Sequence edits in an antibody Fv designed against the addiction module toxin RelE

Target, RelE from Lactobacillaceae (possibly a single domain of the protein): MYAVKYEPQFKKDYKKFKKDHPELIKDFKNTVNQLVNKGKVGDGYDLHPLDKRGGNCSGHFDYHLSDGKVDVVVIYKPHKTNPIIRLVRIGNHGDLFEGKETY

Starting Fv, with heavy chain (HC) and light chain (LC) each numbered sequentially: VH: EVQLVESGGGLVQPGGSLRLSCAASGFTFSNYTMNWVRQAPGKGLEWVSYISPLSSLIYYADSVKGRFTISRDNAKNSLYLQMNSLRAEDTAVYYCARLTRLRHGGRSGLVFDYWGQGTLVTVSS VL: DIVMTQSPLSLPVTPGEPASISCRSSQSLVNSQGNNLLDWYLQKPGQSPQLLIYLVSYRASGVPDRFSGSGSGTDFTLKISRVEAEDVGVYYCMQSLKGFTFGQGTRLEIK

This is the structural model for those sequences.
């Protein structure tokens, strides 16, 4: 069992996500349940470690809650040694990656 | 091993209905977006419909909107296509296809990585 | 809507010789991150389609290195450096920027 913690920016992102994509709330909660029980989401969510230069993404992962016309991404950071996962961002892929460094 | 097996095709008159099924195995079906893609005899591929893992997002090609309904039963690992008001131009092999994201060097795109063998629907008087 | 146009539609090739297939889109396939969302599929006789190339130029798992893809924007090319008998089939390009649209297909045949 993993503890899931929410970063302050995630809480702001989540308010926008609920407003923009209320239909995906159930899907998001399902992925949080997978994180709690298994420490990761399943293969269909395209889990990917974030490697990068120019930004601090070491130890971060993303997964796609949805794909296609609506492309919503969740970014999280697992703790190195403890069963703790921090949710960092949620939102439209373009909004999270195009406009700003956020992690 | 990932497997997708379509069934329910057959001969039907114009205006009739058919229900296609796709049985999935070898992966966690409820985590994947699923699609129907069709191919008229001797013709190319045409995307038909899209359904997200929990059925929250559903899309149709304009040619089938209002006539076809995609659905899934995650408890049965099954994808469905209800086809109503069938027309001669709906004659095709119908493929069940799994959508996934592939990555390379920080880039990614959506692809159909597994396809069933297809089921033939013939709409003829 | 994005229209995908392939040429040639029929491509007879002598084994051991190169082949080249063109795909054009009616709109740029570059997304907001600068990625060209263009893929290639192969449908061998009597089989379902299979992924060949993704993101213009990257080979799917198990695809031989004689296959290569190139292009950007609206113009894309698939090349086979030395055609083998097992390469016979219909090749489709597909865009995934706005929904999914396949080209009309290029039938590669051995002369």
């Amino acid at each position: 069992m993993y503890a899931v913690k929410y970063e302050p920016q995630f809480k702001k992102d989540y308010k926008k996500f609920k407003k923009d994509h209320p239909e995906l709330i159930k899907d998001f909660k399902n992925t949080v349940n997978q994180l709690v029980n298994k420490g990761k989401v399943g293969d269909g969510y395209d889990l990917h470690p974030l490697d990068k230069r120019g930004g601090n993404c070491s130890g971060h992962f993303d997964y796609h809650l949805s794909d296609g016309k609506v492309d919503v991404v969740v970014i999280y950071k697992p703790h190195k040694t403890n069963p703790i996962i921090r949710l960092v961002r949620i939102g439209n892929h373009g909004d999270l990656f195009e406009g700003k460094e956020t992690y | 091993e990932v497997q997708l097996v379509e069934s329910g095709g057959g001969l039907v008159q114009p205006g009739g209905s058919l229900r296609l099924s796709c049985a999935a195995s070898g992966f966690t079906f409820s985590n994947y977006t699923m699609n129907w893609v069709r191919q008229a005899p001797g013709k190319g591929l045409e995307w038909v419909s899209y359904i997200s893992p929990l059925s929250s997002l559903i899309y149709y090609a304009d040619s089938v909107k209002g006539r076809f309904t995609i659905s899934r039963d995650n408890a049965k690992n099954s994808l469905y296509l209800q086809m109503n008001s069938l027309r001669a131009e709906d004659t095709a092999v119908y493929y069940c296809a799994r959508l996934t994201r592939l990555r390379h060097g920080g880039r990614s795109g959506l692809v159909f990585d597994y396809w069933g063998q297809g089921t033939l629907v013939t709409v003829s008087s | 809507d994005i229209v995908m146009t392939q040429s040639p539609l029929s491509l007879p090739v002598t084994p051991g010789e190169p082949a080249s297939i063109s795909c054009r889109s009616s709109q740029s396939l570059v997304n907001s991150q600068g990625n060209n969302l263009l893929d290639w599929y192969l449908q061998k006789p009597g089989q379902s389609p299979q992924l060949l190339i993704y993101l213009v130029s990257y080979r799917a798992s198990g695809v031989p290195d004689r296959f290569s893809g190139s292009g950007s924007g609206t113009d894309f090319t698939l090349k086979i450096s030395r055609v083998e008998a097992e390469d016979v089939g219909v090749y489709y390009c597909m865009q995934s920027l706005k929904g999914f649209t396949f080209g009309q297909g290029t039938r590669l045949e051995i002369k």

All structures and effects on binding described here were predicted by computer, and none was measured.

(1) HC Asn31→Asp + Gly106→Phe made predicted binding much stronger than that of the starting design. The starting Fv could not be placed on the target with confidence, whereas this variant adopted a defined pose. In CDR-H1, HC Asp31 formed a hydrogen bond with target Gln34 and lay against the ring of target Tyr45, both helical residues. HC Phe106, in CDR-H3, made no consistent contact with the target, although replacing a flexible glycine can alter how a loop folds. This comparison alone could not divide the gain between the edits. The variant became the running best, with both edits carried forward.

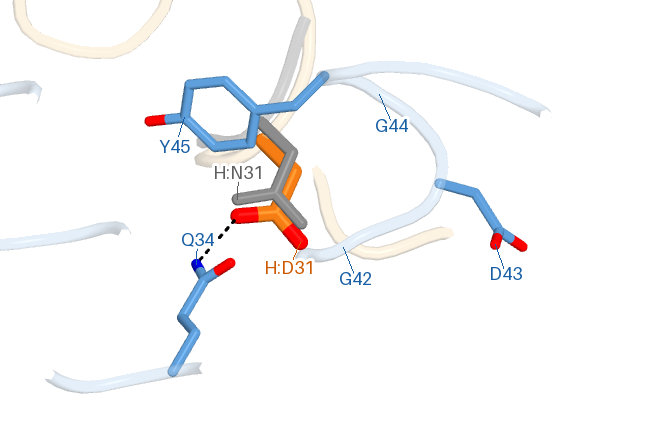
HC Asn31→Asp near target Gln34, Asp43, Gly44 and Tyr45, with the old side chain in gray, the new one in orange and target residues in blue. The close-ups each come from a single predicted structure, whose polar contacts are dashed; the text counts only contacts that most of the models share.

(2) For HC Pro53→Asn + Tyr59→Met, the predicted effect was strongly negative. In the running best, these CDR-H2 residues had both touched the target, HC Pro53 at Tyr45 and HC Tyr59 at Lys69. The variant had no reliable pose, so its contacts could not be assigned. Exchanging two rings for more flexible side chains may have removed useful packing, but the loss could not be traced to either edit. Neither was kept.

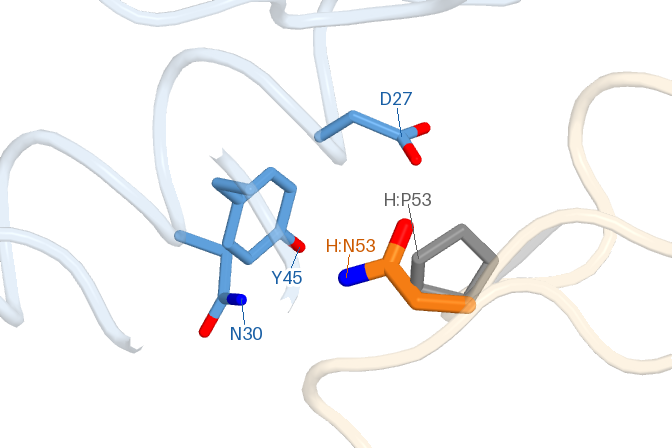
HC Pro53→Asn near target Asp27, Asn30 and Tyr45, with the variant superimposed on the earlier design's pose.

(3) The reversion HC Asp31→Asn was predicted to bind much worse than the running best. HC Asn31 still rested on target Tyr45 but lacked the hydrogen bond to target Gln34. The pose shifted, HC Pro53 lost its packing against target Tyr45, and HC Arg103 gained a hydrogen bond to target His64. Because HC Phe106 was still present, this variant isolated a large contribution from the aspartate. Asp and Asn are nearly the same size, so the carboxylate's charge or hydrogen-bonding pattern probably helped to settle the pose. HC Asp31 was retained.

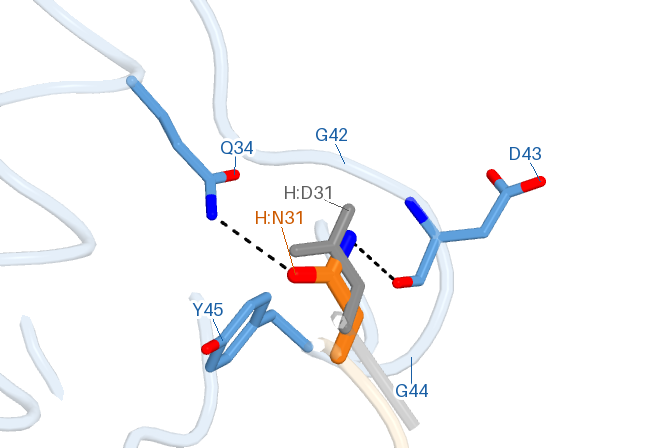
HC Asp31→Asn beside target Gln34, Asp43, Gly44 and Tyr45.

(4) With HC Tyr59→Ser, predicted binding was weaker. The tyrosine had lain against target Lys69, whereas the short serine made no persistent target contact. HC Tyr50 also lost its hydrogen bond to the backbone of target Asp67. New contacts appeared, with HC Thr33 hydrogen bonding to target Asp67, HC Leu99 packing against the same residue and HC Arg101 meeting target Asp46, but they did not compensate. An aromatic ring offers a broad surface for a lysine's hydrocarbon chain, and its removal may have loosened this edge of the interface. The edit was discarded.

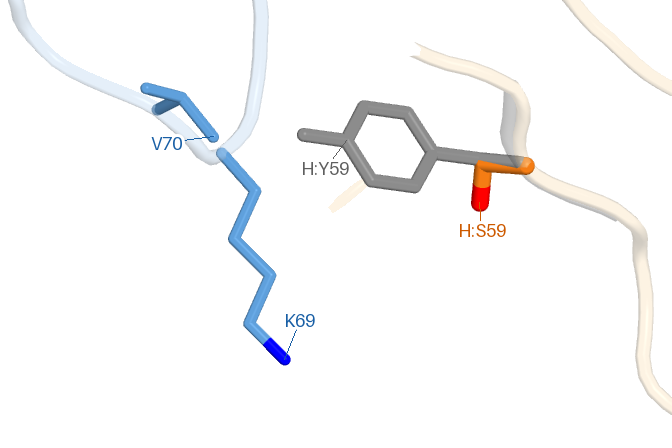
HC Tyr59→Ser next to target Lys69 and Val70.

(5) HC Pro53→Lys had a positive predicted effect. Like the proline, the lysine packed against target Tyr45, and it also formed a salt bridge with Asp67 in a target loop. Lysine plausibly suited this site because its methylene groups could cover the aromatic ring while its amine reached the carboxylate. The pose shifted, and HC Arg101 gained packing and a salt bridge with target Asp46. The salt bridge from HC Arg103 to target Asp62 disappeared, as did the hydrogen bond from HC Asp31 to target Gln34, suggesting that this bond was dispensable in the new pose. The variant became the running best.

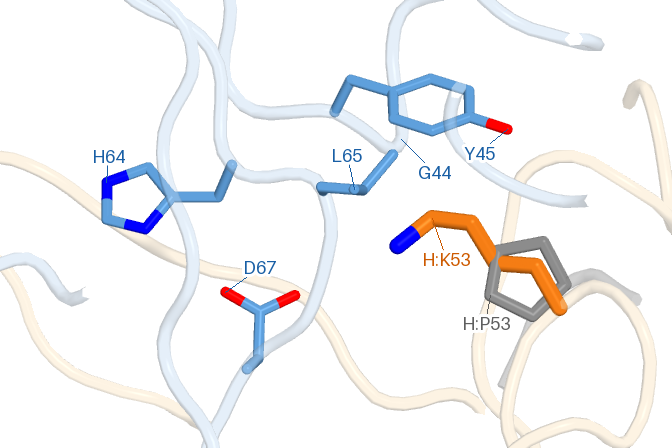
HC Pro53→Lys among target Gly44, Tyr45, His64, Leu65 and Asp67.

(6) The variant carrying HC Tyr59→Val + Arg101→Tyr was predicted to bind worse. HC Tyr59 now only grazed target Lys69 and Val70, and the valine grazed Lys69 alone. In CDR-H3, HC Arg101 had packed against target Asp46 and His64 and formed salt bridges with target Asp46, Asp67 and Asp71. The tyrosine gave up these charge pairs, packed against target Asp46, His64 and Asp67, and hydrogen bonded to the backbone of target Ser66 and Gly68. HC Ser108 gained a hydrogen bond to target Asp46. Either edit could have caused the decline, and HC Tyr59 had already proved sensitive in variant 4. Both were dropped.

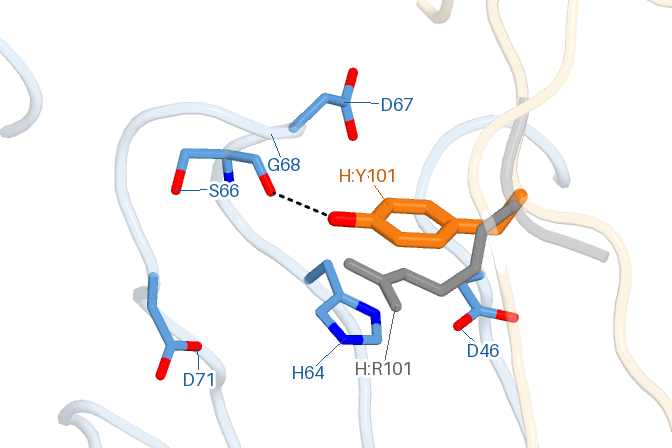
HC Arg101→Tyr surrounded by target Asp46, His64, Ser66, Asp67, Gly68 and Asp71.

(7) HC Leu54→Ala weakened predicted binding. This CDR-H2 leucine had packed against Lys26, Asp27 and Asn30 on a target helix, and its backbone had hydrogen bonded to target Lys26. Alanine lost that bond and only brushed these residues. Nearby, HC Ser56 exchanged its hydrogen bond to the backbone of target Glu23 for simple packing. Hydrogen bonds gained from HC Asp31 to target Gln34 and from HC Thr33 to target Asp67 did not offset the loss. Although this helix face is polar, it apparently favored a nonpolar side chain large enough to cover it. HC Leu54 was retained.

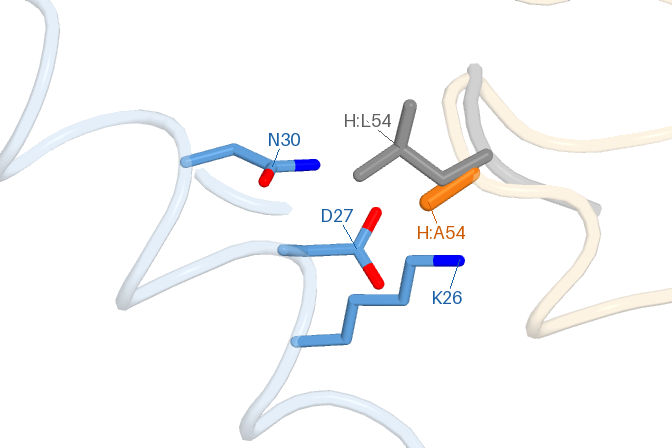
HC Leu54→Ala facing target Lys26, Asp27 and Asn30.

(8) Predicted binding was stronger with HC Arg101→Trp. The arginine's salt bridges to target Asp46, Asp67 and Asp71 were lost. Tryptophan kept the packing against target Asp46 and the strand residue His64, and it both packed against and hydrogen bonded to target Asp67. HC Thr33 gained a hydrogen bond to target Asp67, and HC Ser108 gained one to target Asp46. A broad, rigid indole with an NH donor may have fitted this acidic site better than a flexible cation, since exposed salt bridges often yield little once desolvation is paid for. The tyrosine of variant 6 was not a clean test of this idea, because it came with a second edit. This variant became the running best.

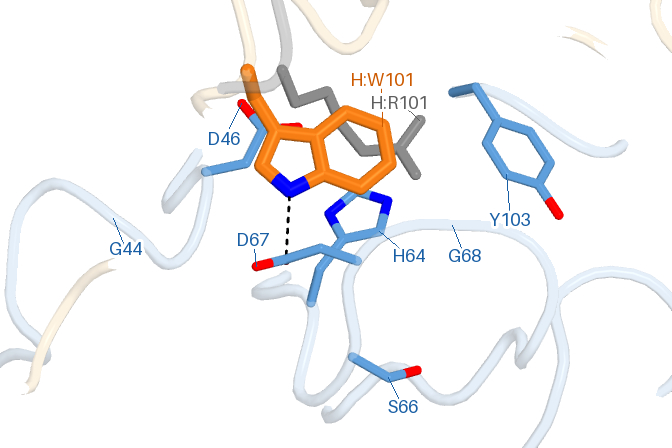
HC Arg101→Trp with target Gly44, Asp46, His64, Ser66, Asp67, Gly68 and Tyr103.

(9) HC Phe106→Ile left predicted binding essentially unchanged. The phenylalanine had no lasting target contact, while the isoleucine packed against target Lys52. The added contact brought no evident benefit, as might be expected at the margin of an interface. The running best kept HC Phe106.

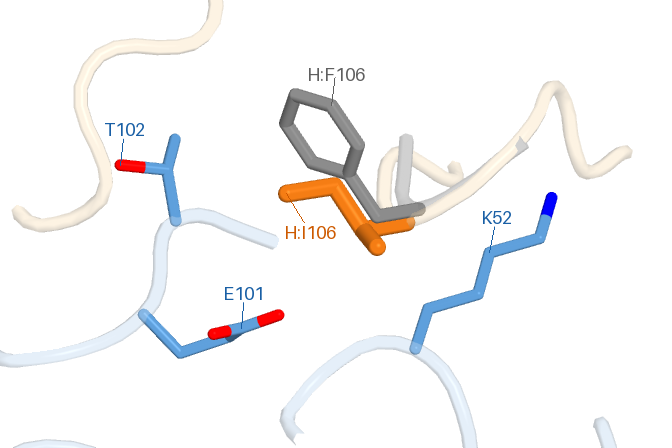
HC Phe106→Ile near target Lys52, Glu101 and Thr102.

(10) HC Tyr32→Thr + Leu99→Tyr was predicted to bind far worse. In CDR-H1, HC Tyr32 had lain across target Asp43 and Gly44, but threonine kept no regular contact. At HC position 99, in CDR-H3, leucine and tyrosine alike made only glancing contact with target Asp67. HC Trp101 lost its hydrogen bond to target Asp67, HC Tyr50 switched its bond from that residue's backbone to its side chain, and HC Asp31 regained the bond to target Gln34. Lost packing at HC position 32 and crowding by the larger residue at HC position 99 were both possible causes. Neither edit was carried forward.

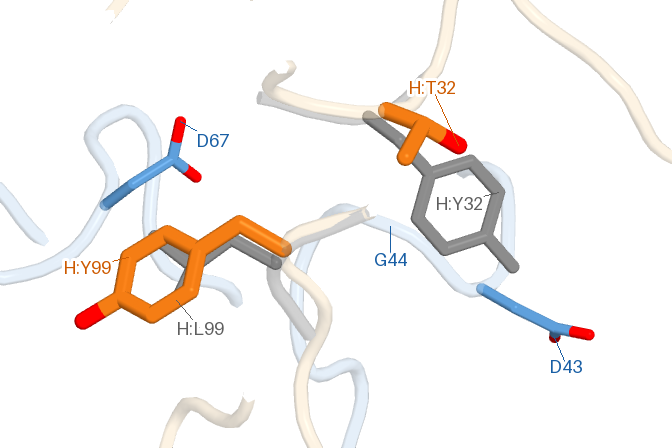
HC Tyr32→Thr + Leu99→Tyr with target Asp43, Gly44 and Asp67.

(11) The predicted effect of HC Tyr32→Thr + Arg103→Lys was strongly negative. Threonine again failed to engage target Asp43 and Gly44, and HC Asp31 lost its packing against target Tyr45. In CDR-H3, HC Arg103 had formed a salt bridge with target Asp46 and had both packed against and hydrogen bonded to target His48. Lysine instead packed against target Asp46 and bonded to the backbone of target Leu47, while the HC Phe106 backbone and HC Ser108 picked up hydrogen bonds to target His48. The shared edit in variants 10 and 11 pointed toward HC Thr32, but it was never tested alone, and losing the flat guanidinium group may also have mattered. The running best was unchanged.

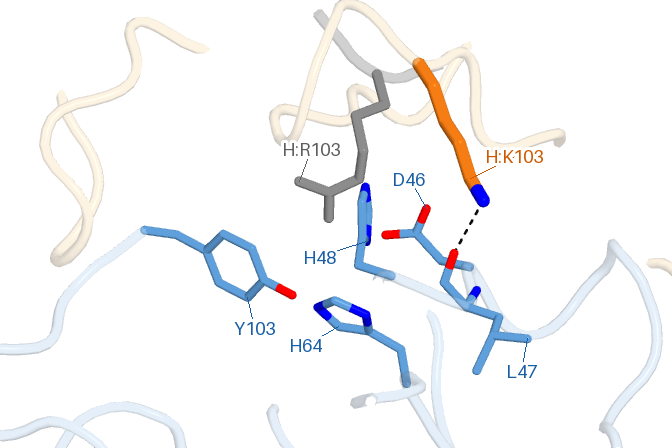
HC Arg103→Lys near target Asp46, Leu47, His48, His64 and Tyr103.

(12) With HC Tyr32→Trp + Arg107→Pro, predicted binding stayed about the same. Tryptophan covered target Asp43 and Gly44 as tyrosine had. Neither arginine nor proline at HC position 107, in CDR-H3, engaged the target consistently, and HC Arg103 added packing against target Asp46. Unless the edits offset each other, a larger ring was tolerated at HC position 32 without adding anything. The edits were not adopted.

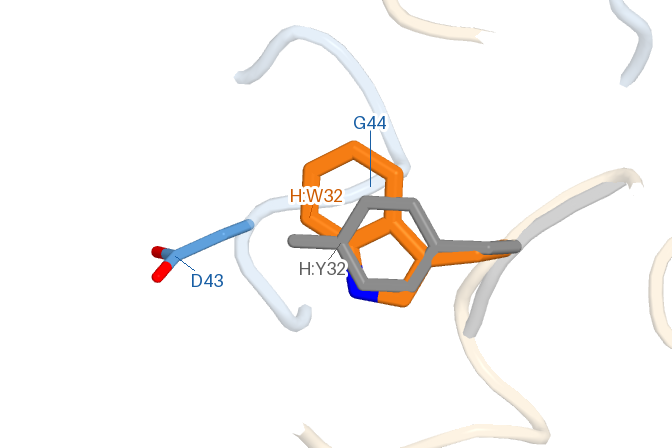
HC Tyr32→Trp against target Asp43 and Gly44.

(13) HC Tyr50→Phe had a neutral predicted effect. This CDR-H2 tyrosine had hydrogen bonded to the backbone of target Asp67. Phenylalanine, which lacks the hydroxyl, packed against the same residue instead. The hydrogen bond therefore seemed replaceable, at least with the ring still in place. HC Tyr50 stayed in the running best.

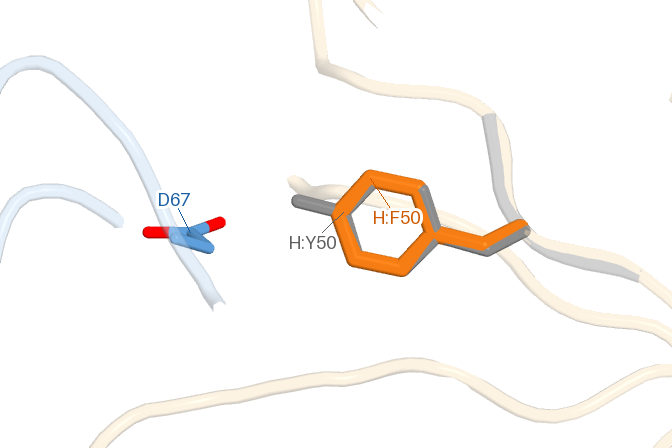
HC Tyr50→Phe beside target Asp67.

(14) For HC Asp31→Ser + Ser56→Arg, predicted binding was much weaker. HC Asp31 had packed against target Tyr45, and HC Ser56, in CDR-H2, had hydrogen bonded to target Asp27 and the backbone of target Glu23. No dependable pose was obtained for the variant. Removing the aspartate had been costly in variant 3, and arginine may have been too long for a position so close to the target helix, so either edit could have been responsible. Both were rejected.

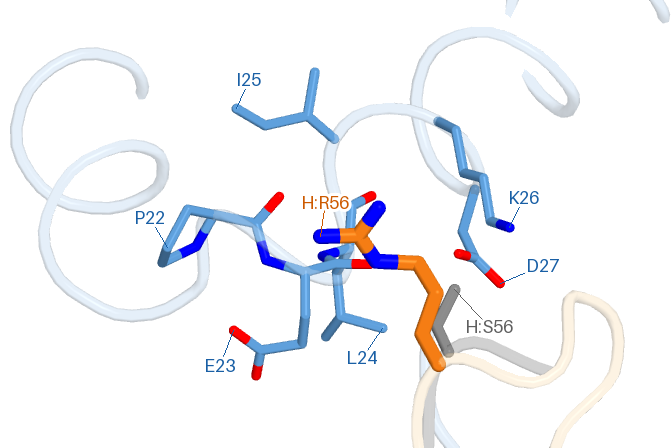
HC Ser56→Arg near target Glu23, Leu24, Lys26 and Asp27, with the variant superimposed on the earlier design's pose.

(15) HC Tyr32→Arg was predicted to bind about as well as the running best. Arginine preserved the packing against target Asp43 and Gly44, with no salt bridge to the aspartate, and HC Phe106 came to rest against target Tyr103. Since Tyr, Trp and Arg all kept this packing and Thr did not, the position appeared to need reach and a flat surface more than aromaticity or a particular charge. The edit was not kept.

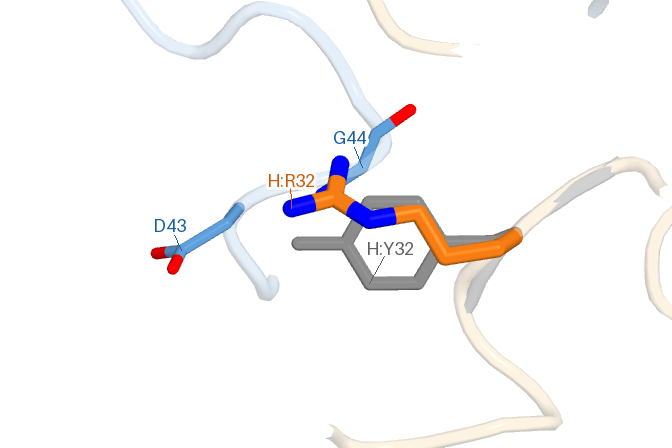
HC Tyr32→Arg against target Asp43 and Gly44.

(16) HC Thr33→Ile + Ser56→Lys made predicted binding far weaker. In the running best, HC Thr33 of CDR-H1 had hydrogen bonded to target Asp67, and HC Ser56 to target Asp27 and the Glu23 backbone. The variant could not be positioned with confidence. Isoleucine has no hydroxyl to offer a carboxylate, and lysine, like arginine in variant 14, may have been too large for the serine's place despite the acidic residues nearby. The two effects could not be separated, and neither edit was retained.

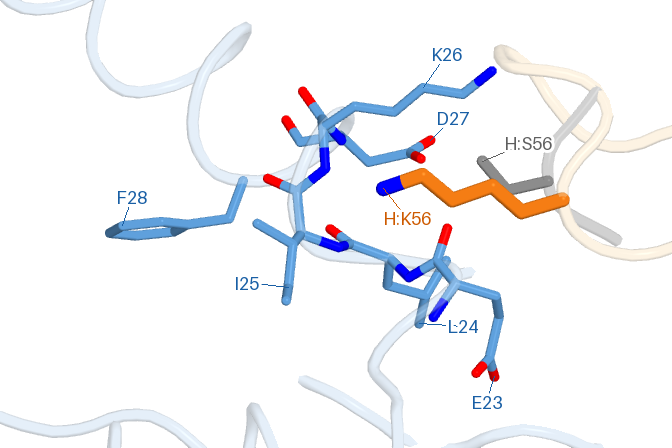
HC Ser56→Lys near target Glu23, Leu24, Lys26 and Asp27, with the variant superimposed on the earlier design's pose.

(17) HC Arg107→Phe produced no appreciable change in predicted binding. Neither side chain held a contact with the target. Together with the proline of variant 12, this suggested that the position lay outside the interface and accepted very different residues. The edit was not adopted.

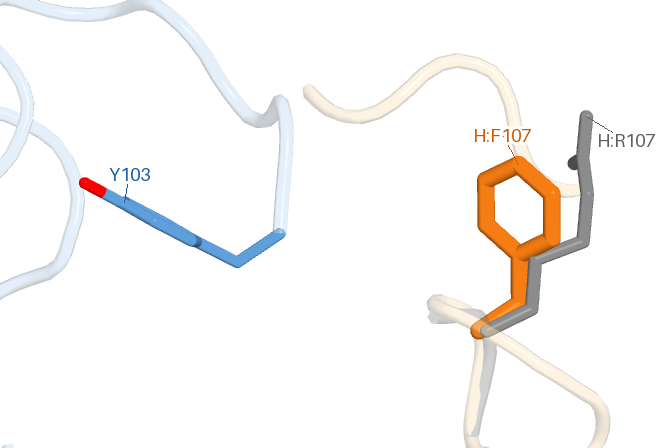
HC Arg107→Phe near target Tyr103.

The best design overall was variant 8, which carried HC Asn31→Asp + Pro53→Lys + Arg101→Trp + Gly106→Phe and an unedited LC. It had a confidently modelled interface and was predicted to bind much better than the starting design.

Final Fv: VH: EVQLVESGGGLVQPGGSLRLSCAASGFTFSDYTMNWVRQAPGKGLEWVSYISKLSSLIYYADSVKGRFTISRDNAKNSLYLQMNSLRAEDTAVYYCARLTWLRHGFRSGLVFDYWGQGTLVTVSS VL: DIVMTQSPLSLPVTPGEPASISCRSSQSLVNSQGNNLLDWYLQKPGQSPQLLIYLVSYRASGVPDRFSGSGSGTDFTLKISRVEAEDVGVYYCMQSLKGFTFGQGTRLEIK

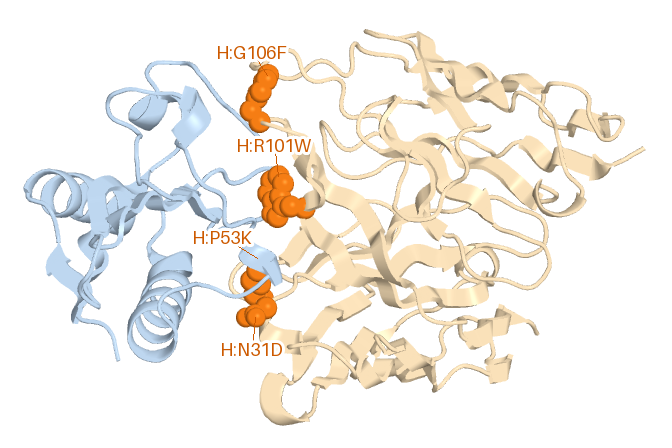
The whole final complex, with the target in pale blue, the Fv in pale orange and the side chains that differ from the start as orange spheres.

The predictions favored an interface carried by the HC loops and centered on target Asp67, Tyr45 and Asp46. Target Asp67 received a salt bridge from HC Lys53, hydrogen bonds from HC Thr33, Tyr50 and Trp101, and packing from HC Leu110. HC position 53 favored a long cation that could also lie against target Gly44 and Tyr45, and HC position 101 favored tryptophan over arginine against target Asp46, His64 and Asp67. HC Arg103 and Ser108 supplied further polar contacts to target Asp46, with the arginine also reaching target His48. In CDR-H1, the predictions favored Asp over Asn at HC position 31, beside target Tyr45, and a large side chain at HC position 32, over target Asp43 and Gly44. Along the target helix spanning Glu23 to Asn30, they favored bulky, nonpolar HC Leu54 next to small, hydrogen-bonding HC Ser56, with HC Leu57 resting on target Leu24 and Val70.

The clearest changes to avoid, on these predictions, were Asn at HC position 31 and shortening of HC Leu54 or Tyr59. Thr at HC position 32 and long basic residues at HC position 56 were also suspect, although they were tested only alongside other edits. The substitutions tried at HC positions 106 and 107 in the established interface, and removal of the HC Tyr50 hydroxyl, made little predicted difference.